# Tuning an antibody against a NifU domain protein

Our target is the NIF system FeS cluster assembly NifU C-terminal domain-containing protein from the Bacteroidota/Chlorobiota group.

Target, whose residues carry no prefix: MSENVSMTAAKDPGLRVQVEAALDTLRPYLEADGGSVRLVEITEEMVVELELLGACETCPMSSMTLRAGIEQAVKRSVPQINRVEAVNV

Starting antibody Fv, with heavy (H:) and light (L:) chains each numbered sequentially: VH: EVQLVQSGAEVKKPGSSVKVSCKASGGTYTVLIDSWVRQAPGQGLEWMGGIISILELINYAQKFQGRVTITADESTSTAYMELSSLRSEDTAVYYCAREFRQGDVTQYSWGQGTLVTVSS VL: NFMLTQPHSVSESPGKTVTISCTRSSGSIGSHYVYWYQQRPGSAPTTVIYRNDERPSGVPDRFSGSIDSSSNSASLTISGLKTEDEADYYCQSGVPPLTPPVFGGGTKLTVL

Here is the predicted structure of the unmutated complex.
């Protein structure tokens, strides 16, 4: 088995790096009030699974609105991503 | 270093609307947060609402929900606050407060304030 | 849901140190970042402390911020007081628009 057929997007180590870089651009905005985000996994369906931490976990803003904002920003930087979900809500 | 200049003072009738602008200038920067705060004569600071443009996230204070609209135009580096259905108790100085990033440095700036007087 | 209580006024002599408290009524002061604003008479506020204890560019290092979880309060400390420090000082908990902020009532600092 000599095949290093192009890795699926979900298993591409470069994909995790790209998503983490996109999250890094958002962290100043989240951390402004002591919130944060942790990348848990990128599924084979191209779903980014996040944990919302600190103030973002208990943010008075609708968790749906925050998640949607993060999703749009991630998809702008990494178009292969289908959606973003918060796994600890 | 980054300068915020707001539109001039306004005198308004009850029931009308006002739109205040806040233009940023002074080098290359990224706007992180746009926020609007008012101060009635002799009173403290009162938050009205704000926007985080990169997240497309807008939040308004419950007191102003339905009367306030906050927008930002990144191409002109200008933020706007519009308050409708004005009442005499809306007489106040309205401030923009904007958070910027320039390189690795975060800057926090306030505009000079815009006096809005609502009189019958 | 909560209030931030500041002393109405404080005074101190030039060259001395003053501390202005900002006490949260319910919930933890550490739940959100605290900001401090200086407002001289007739002027717009300026930010002197952000994120509990950080100074914006141009703010002298004699301004410092701290959080005390045991008293559930934030503090602004100004050392080496100068007459130009005479102003109103406001604390704020929360960073809009992510968290709707709560402002303290303000403290008038007199430098005598």
């Amino acid at each position: 088995m000599s095949e290093n057929v192009s890795m699926t997007a979900a298993k591409d180590p470069g994909l995790r790096v790209q998503v983490e870089a996109a999250l890094d651009t958002l962290r100043p905005y989240l951390e402004a009030d002591g919130g944060s985000v942790r990348l848990v996994e990128i599924t084979e369906e191209m779903v980014v699974e996040l944990e919302l931490l600190g103030a973002c976990e208990t943010c008075p803003m609708s968790s749906m609105t925050l998640r949607a904002g993060i999703e749009q920003a991630v998809k702008r930087s990494v178009p292969q991503i289908n959606r973003v979900e918060a796994v600890n809500v | 270093e980054v300068q915020l200049v707001q539109s001039g003072a306004e005198v308004k009738k009850p029931g009308s609307s006002v739109k205040v602008s806040c233009k940023a200038s002074g080098g290359t920067y990224t706007v992180l947060i746009d926020s609007w705060v008012r101060q009635a004569p002799g009173q403290g600071l009162e938050w009205m609402g704000g926007i985080i443009s990169i997240l497309e996230l807008i939040n308004y204070a419950q007191k102003f929900q339905g009367r306030v609209t906050i927008t930002a135009d990144e191409s002109t580096s200008t933020a706007y606050m519009e308050l409708s259905s004005l009442r005499s108790e809306d007489t106040a100085v309205y401030y923009c407060a904007r958070e910027f990033r320039q390189g690795d440095v975060t800057q926090y700036s306030w505009g000079q304030g815009t006096l809005v007087t609502v009189s019958s | 849901n909560f209030m931030l209580t500041q002393p109405h006024s404080v005074s101190e002599s030039p060259g001395k140190t003053v501390t202005i408290s900002c006490t949260r009524s319910s919930g933890s002061i550490g739940s959100h970042y605290v900001y401090w604003y200086q407002q001289r008479p007739g002027s717009a506020p300026t930010t002197v402390i952000y994120r509990n204890d950080e100074r914006p560019s141009g703010v002298p290092d004699r301004f410092s911020g701290s959080i005390d979880s045991s008293s559930n309060s934030a503090s602004l400390t100004i050392s080496g007081l100068k007459t130009e420090d005479e102003a109103d000082y406001y604390c704020q908990s929360g960073v809009p628009p992510l968290t709707p902020p709560v402002f303290g009532g303000g403290t008038k600092l007199t430098v005598l």

All the structures and binding outcomes we discuss are computed, and none has been measured.

## Trial 1: H:leucine 32 to isoleucine, L:proline 96 to glycine

Computed binding goes up. In CDR-H1, isoleucine rests against the target's Tyr29, as leucine did. In CDR-L3, glycine gains a backbone hydrogen bond to Asp33, and so does nearby L:Leu98. Replacing proline frees a backbone NH, which plausibly suits that acidic residue. Both mutations enter our baseline, the best design so far.

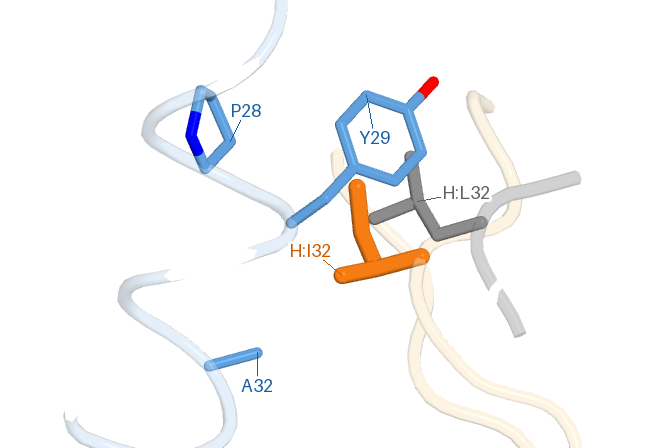
H:leucine 32 to isoleucine, old side chain gray and new orange, with target residues Pro28, Tyr29 and Ala32 in blue. The close-ups each come from a single predicted structure, whose polar contacts are dashed; the description keeps to bonds found in a majority of the models.

## Trial 2: H:isoleucine 54 to lysine, H:glutamate 99 to arginine, H:arginine 101 to glutamine

Together, these send computed binding up. In CDR-H2, lysine keeps isoleucine's contacts with Leu26 and Tyr29, presumably through its hydrocarbon stem. In CDR-H3, H:Arg99 settles against Ala32, which glutamate only grazed, while H:Gln101 eases off Pro28. We cannot divide the credit, and all three carry forward.

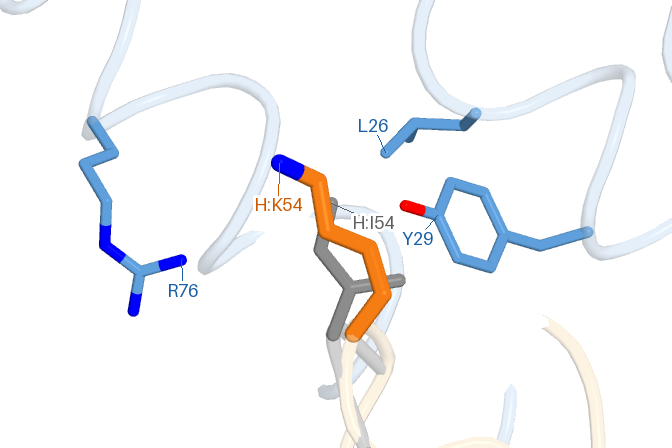
H:isoleucine 54 to lysine, beside Leu26, Tyr29 and Arg76.

## Trial 3: L:tyrosine 33 to serine, L:proline 97 to phenylalanine

Computed binding drops sharply. Serine, in CDR-L1, gives up tyrosine's faint contacts with Glu31 and Gly34. Phenylalanine, in CDR-L3, presses on Met61, which proline only brushed, but H:Thr30 loses Tyr29 and H:Ile33 loses Ala32 and Asp33. We keep the baseline.

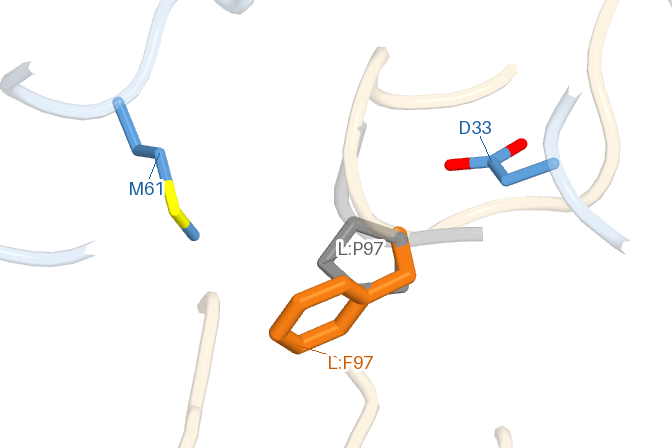
L:proline 97 to phenylalanine, with Asp33 and Met61.

## Trial 4: H:isoleucine 58 to threonine, H:arginine 99 to tyrosine, L:proline 97 to alanine

Here computed binding goes down. Threonine, in CDR-H2, loses a light touch on Met61, tyrosine keeps the Ala32 contact, and alanine adds a backbone hydrogen bond to Asp33. However, H:Thr30 and H:Ile33 again lose their packing, which may outweigh that gain.

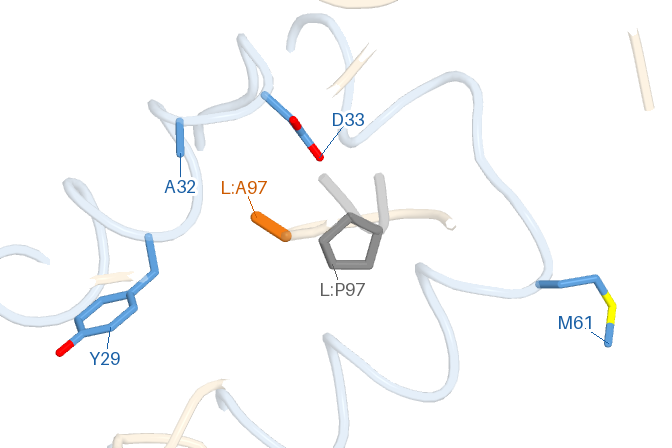
L:proline 97 to alanine, among Tyr29, Ala32, Asp33 and Met61.

## Trial 5: L:proline 97 to leucine, L:leucine 98 to asparagine

This pair lowers computed binding. L:Leu97 reaches Leu30 and Asp33. Next door, asparagine trades leucine's contacts with Asp33, Cys59 and Met61 for hydrogen bonds to Ala55 and Ser62. Polar bonds may be poor compensation for uncovering those greasy, sulfur-containing side chains.

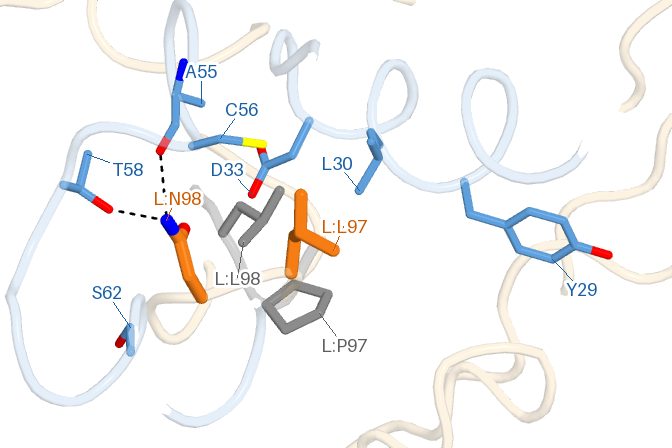
L:proline 97 to leucine and L:leucine 98 to asparagine, near Leu30, Asp33, Ala55 and Ser62.

## Trial 6: H:isoleucine 52 to phenylalanine, H:leucine 55 to histidine, L:threonine 99 to arginine

Computed binding falls steeply, and the antibody cannot be placed reliably. In the baseline's CDR-H2, H:Ile52 meets Tyr29 and Asp33, and H:Leu55 nestles among Leu26, Leu30 and Ile70. In CDR-L3, L:Thr99 hydrogen-bonds to Asp33. Added bulk or polarity could upset any of these.

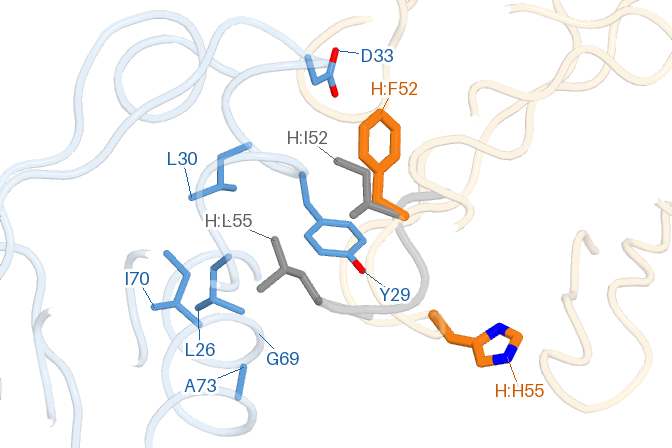
H:isoleucine 52 to phenylalanine and H:leucine 55 to histidine, overlaid on the baseline pose near Leu26, Tyr29, Leu30 and Ile70.

## Trial 7: H:arginine 99 to leucine

Computed binding holds about level. Leucine only skims Ala32, where arginine made firmer contact, and H:Leu57 picks up Thr65. So a positive charge seems dispensable here, although arginine stays in the baseline.

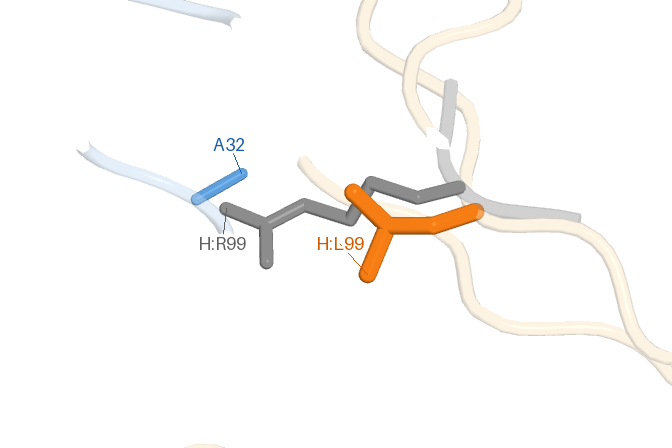
H:arginine 99 to leucine, next to Ala32.

## Trial 8: H:isoleucine 52 to methionine, H:arginine 99 to isoleucine, L:proline 97 to methionine

With these three, computed binding goes down. H:Met52 keeps Tyr29 but loses Asp33, and H:Ile99 lets go of Ala32. Although L:Met97 adds a backbone hydrogen bond to Asp33, H:Ile33 loses both Ala32 and Asp33. Thinner packing around that pair may be the cost.

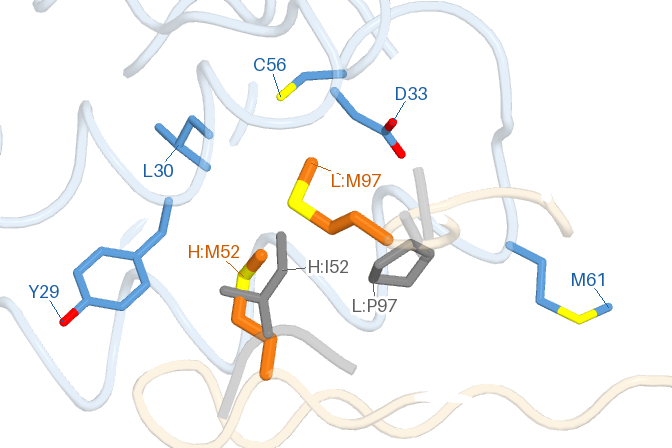
H:isoleucine 52 and L:proline 97, each to methionine, with Tyr29, Leu30, Asp33 and Met61.

## Trial 9: L:proline 97 to alanine

On its own, this mutation brings computed binding down. Proline merely brushes Asp33, Pro60 and Met61, and alanine makes no lasting contact. Now notice the other chain: H:Thr30 loses Tyr29, while H:Ile33 and H:Ile52 lose Asp33. Proline's rigid ring probably holds a loop shape that helps seat both chains.

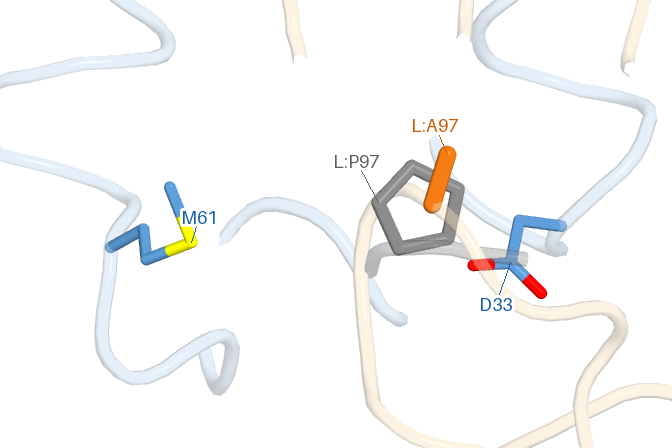
L:proline 97 to alanine, beside Asp33 and Met61.

## Trial 10: H:isoleucine 58 to tyrosine, L:glycine 96 to arginine

Computed binding goes far down, leaving no trustworthy pose from which to read contacts. In the baseline, H:Ile58 only grazes Met61, whereas the L:Gly96 backbone bonds to Asp33. Arginine may crowd that turn, though we cannot rule out the tyrosine.

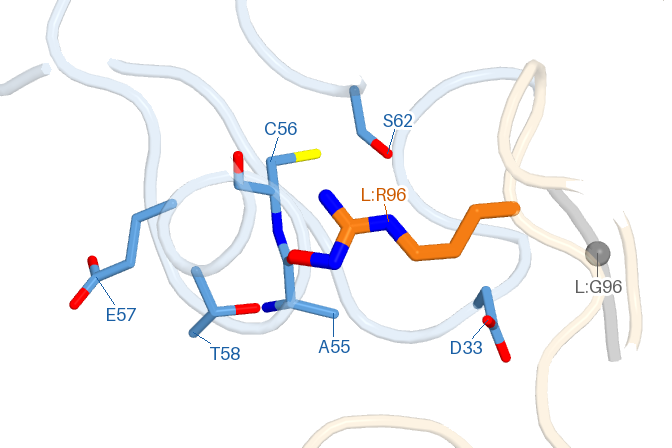
L:glycine 96 to arginine, with Asp33, Ala55, Cys56 and Ser62.

## Trial 11: H:leucine 57 to isoleucine, H:glutamine 101 to arginine, L:proline 97 to phenylalanine

We get a large fall in computed binding. In CDR-H2, isoleucine exchanges Met61 and Leu66 for Thr65. Arginine regains Pro28, and phenylalanine spreads across Tyr29, Leu30, Asp33 and Leu66. That sounds attractive, but H:Thr30 and H:Ile33 lose their hold, so the ring may be displacing the heavy chain.

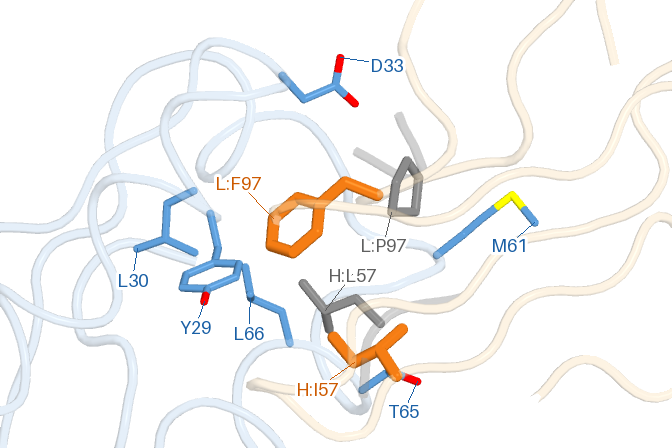
L:proline 97 to phenylalanine and H:leucine 57 to isoleucine, among Tyr29, Leu30, Thr65 and Leu66.

## Trial 12: H:isoleucine 32 to proline, H:glutamine 101 to arginine, H:valine 105 to isoleucine

Computed binding goes down a long way. Proline retains little of the Tyr29 contact, arginine just skims Pro28 and Glu31, and CDR-H3 position H:105 has no stable contact with either side chain. H:Ile52 also loses Asp33. Perhaps proline distorts CDR-H1, but this trial does not isolate it.

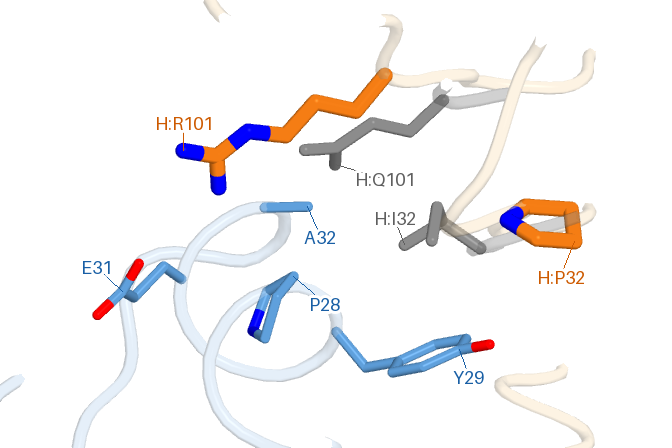
H:isoleucine 32 to proline and H:glutamine 101 to arginine, facing Pro28, Tyr29, Glu31 and Ala32.

## Trial 13: H:isoleucine 58 to proline, H:arginine 99 to leucine, H:glutamine 101 to arginine

The combination takes computed binding down. Proline loses the faint Met61 contact, leucine loosens on Ala32, and arginine, like glutamine, hardly reaches Pro28. Meanwhile H:Ile52 loses Asp33 and H:Leu55 loses Ile70. Since H:Leu99 alone is neutral, a disturbed CDR-H2 is one reasonable reading.

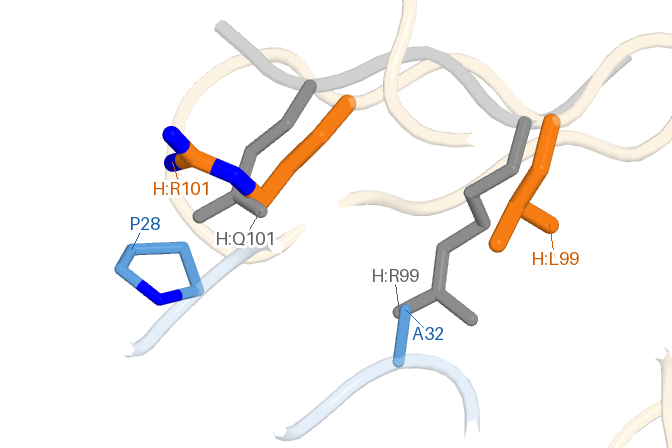
H:arginine 99 to leucine and H:glutamine 101 to arginine, with Pro28 and Ala32.

## Trial 14: L:tyrosine 33 to alanine, L:proline 97 to leucine

Computed binding declines. Alanine sheds tyrosine's glancing contacts with Glu31 and Gly34, and leucine only brushes Ser62. H:Thr30, H:Ile33 and H:Ile52 lose the same contacts as in trial 9, which suggests the missing proline contributes.

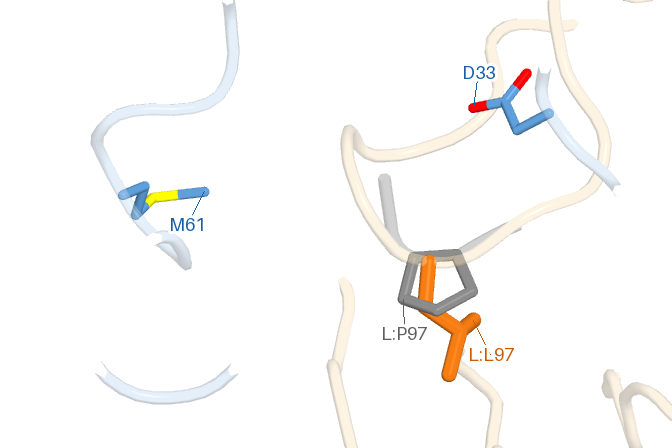
L:proline 97 to leucine, near Asp33 and Met61.

## Trial 15: H:isoleucine 32 to arginine, H:glutamate 56 to asparagine, L:glycine 96 to arginine

Computed binding plunges, and no dependable pose emerges. Long, charged side chains replace both a hydrophobic partner of Tyr29 and the glycine that bonds to Asp33, and either could be disruptive. The original glutamate, in CDR-H2, has only marginal contact with Arg76.

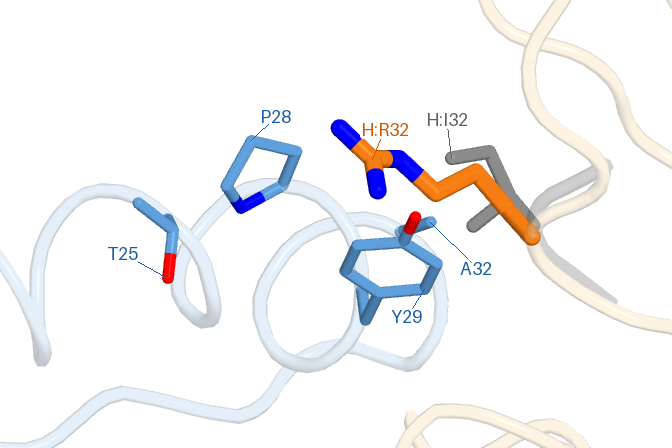
H:isoleucine 32 to arginine, overlaid on the baseline pose beside Thr25, Pro28, Tyr29 and Ala32.

## Trial 16: H:isoleucine 32 to leucine

Computed binding goes up. Isoleucine engages only Tyr29, whereas leucine covers Pro28, Tyr29 and Ala32, and H:Leu57 adds Thr65. Branching farther from the backbone apparently fits this helix face better. The starting residue therefore returns to the baseline, which suggests that glycine drives the gain in trial 1.

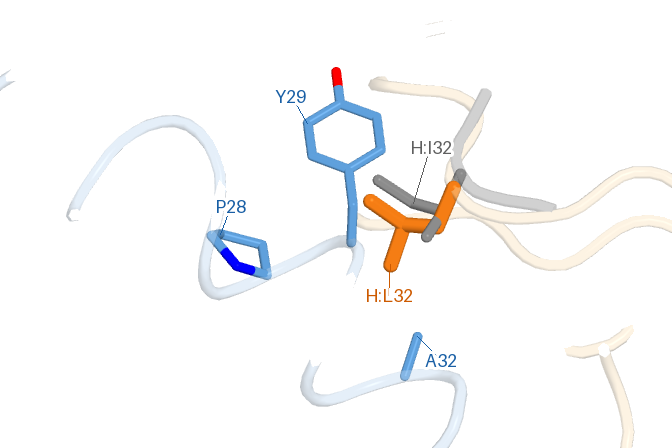
H:isoleucine 32 to leucine, with Pro28, Tyr29 and Ala32.

## Trial 17: H:leucine 57 to isoleucine, H:arginine 99 to leucine, L:proline 97 to phenylalanine

Against the updated baseline, computed binding drops heavily. H:Ile57 loses Met61, Thr65 and Leu66, while H:Leu99 lacks arginine's hydrogen bond to the Ala32 backbone. Phenylalanine reaches Tyr29 and Leu30, but the pose shifts, possibly to accommodate the ring.

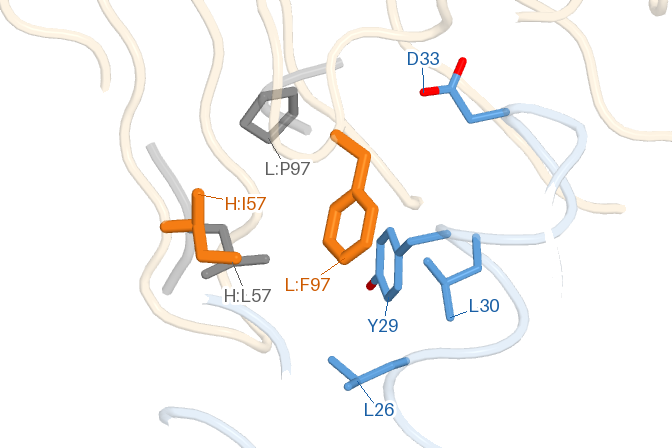
L:proline 97 to phenylalanine and H:leucine 57 to isoleucine near Tyr29 and Leu30, with the baseline overlaid on the new pose.

## Trial 18: H:isoleucine 52 to leucine, L:tyrosine 33 to asparagine, L:glycine 96 to phenylalanine

These mutations push computed binding far down. Asparagine swaps tyrosine's Gly34 contact for hydrogen bonds to Ala32 and Asp33. Yet H:Leu52 loses Asp33, L:Phe96 forfeits glycine's backbone bond, and H:Leu32 comes off Pro28 and Ala32. As with arginine, L:96 may lack room for bulk.

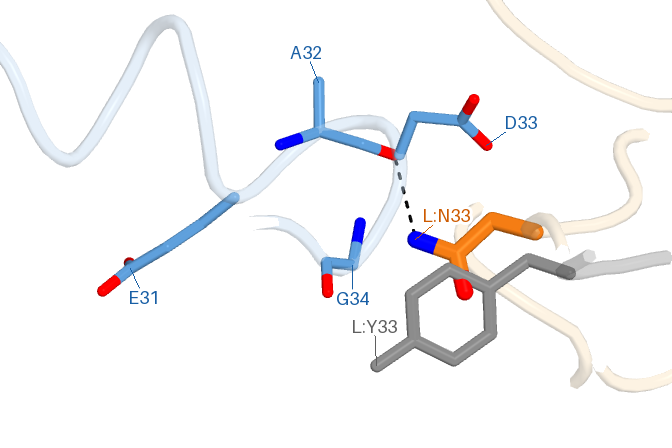
L:tyrosine 33 to asparagine, alongside Glu31, Ala32, Asp33 and Gly34.

## What the predictions favor

The best design comes from trial 16, with computed binding far above the start and a moderately confident predicted interface. It differs from the start at H:Lys54, H:Arg99, H:Gln101 and L:Gly96.

Its sequence is: VH: EVQLVQSGAEVKKPGSSVKVSCKASGGTYTVLIDSWVRQAPGQGLEWMGGIISKLELINYAQKFQGRVTITADESTSTAYMELSSLRSEDTAVYYCARRFQQGDVTQYSWGQGTLVTVSS VL: NFMLTQPHSVSESPGKTVTISCTRSSGSIGSHYVYWYQQRPGSAPTTVIYRNDERPSGVPDRFSGSIDSSSNSASLTISGLKTEDEADYYCQSGVGPLTPPVFGGGTKLTVL

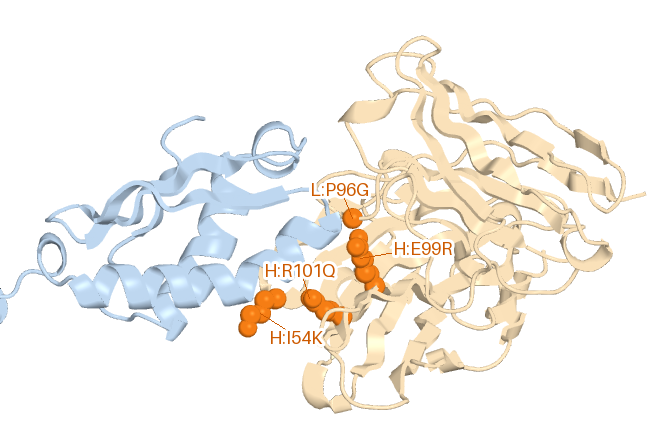
The final complex, target pale blue and antibody pale orange, with side chains that differ from the start as orange spheres.

So what does this target want? First, the predictions favor aliphatic side chains against its helices: H:Leu32, H:Ile33 and H:Ile52 along Pro28 to Asp33, H:Leu55 on Leu26, Leu30 and Ile70, and H:Leu57 on Thr65 and Leu66. H:Thr30 and H:Lys54 help surround Tyr29, while H:99 accepts arginine or leucine.

Second, they favor a CDR-L3 that hydrogen-bonds to Asp33 through the backbones of L:Gly96, L:Leu98 and L:Thr99, plus the threonine hydroxyl, with L:Leu98 and L:Pro100 covering Cys59 to Met61.

Finally, they favor keeping L:Pro97, since every variant without it fares worse. They also argue, though only from combined mutations, against bulk at L:96, new prolines in the heavy loops, and polar replacements for the contacting leucines. Be wary of a new contact that costs the packing around Tyr29, Ala32 and Asp33.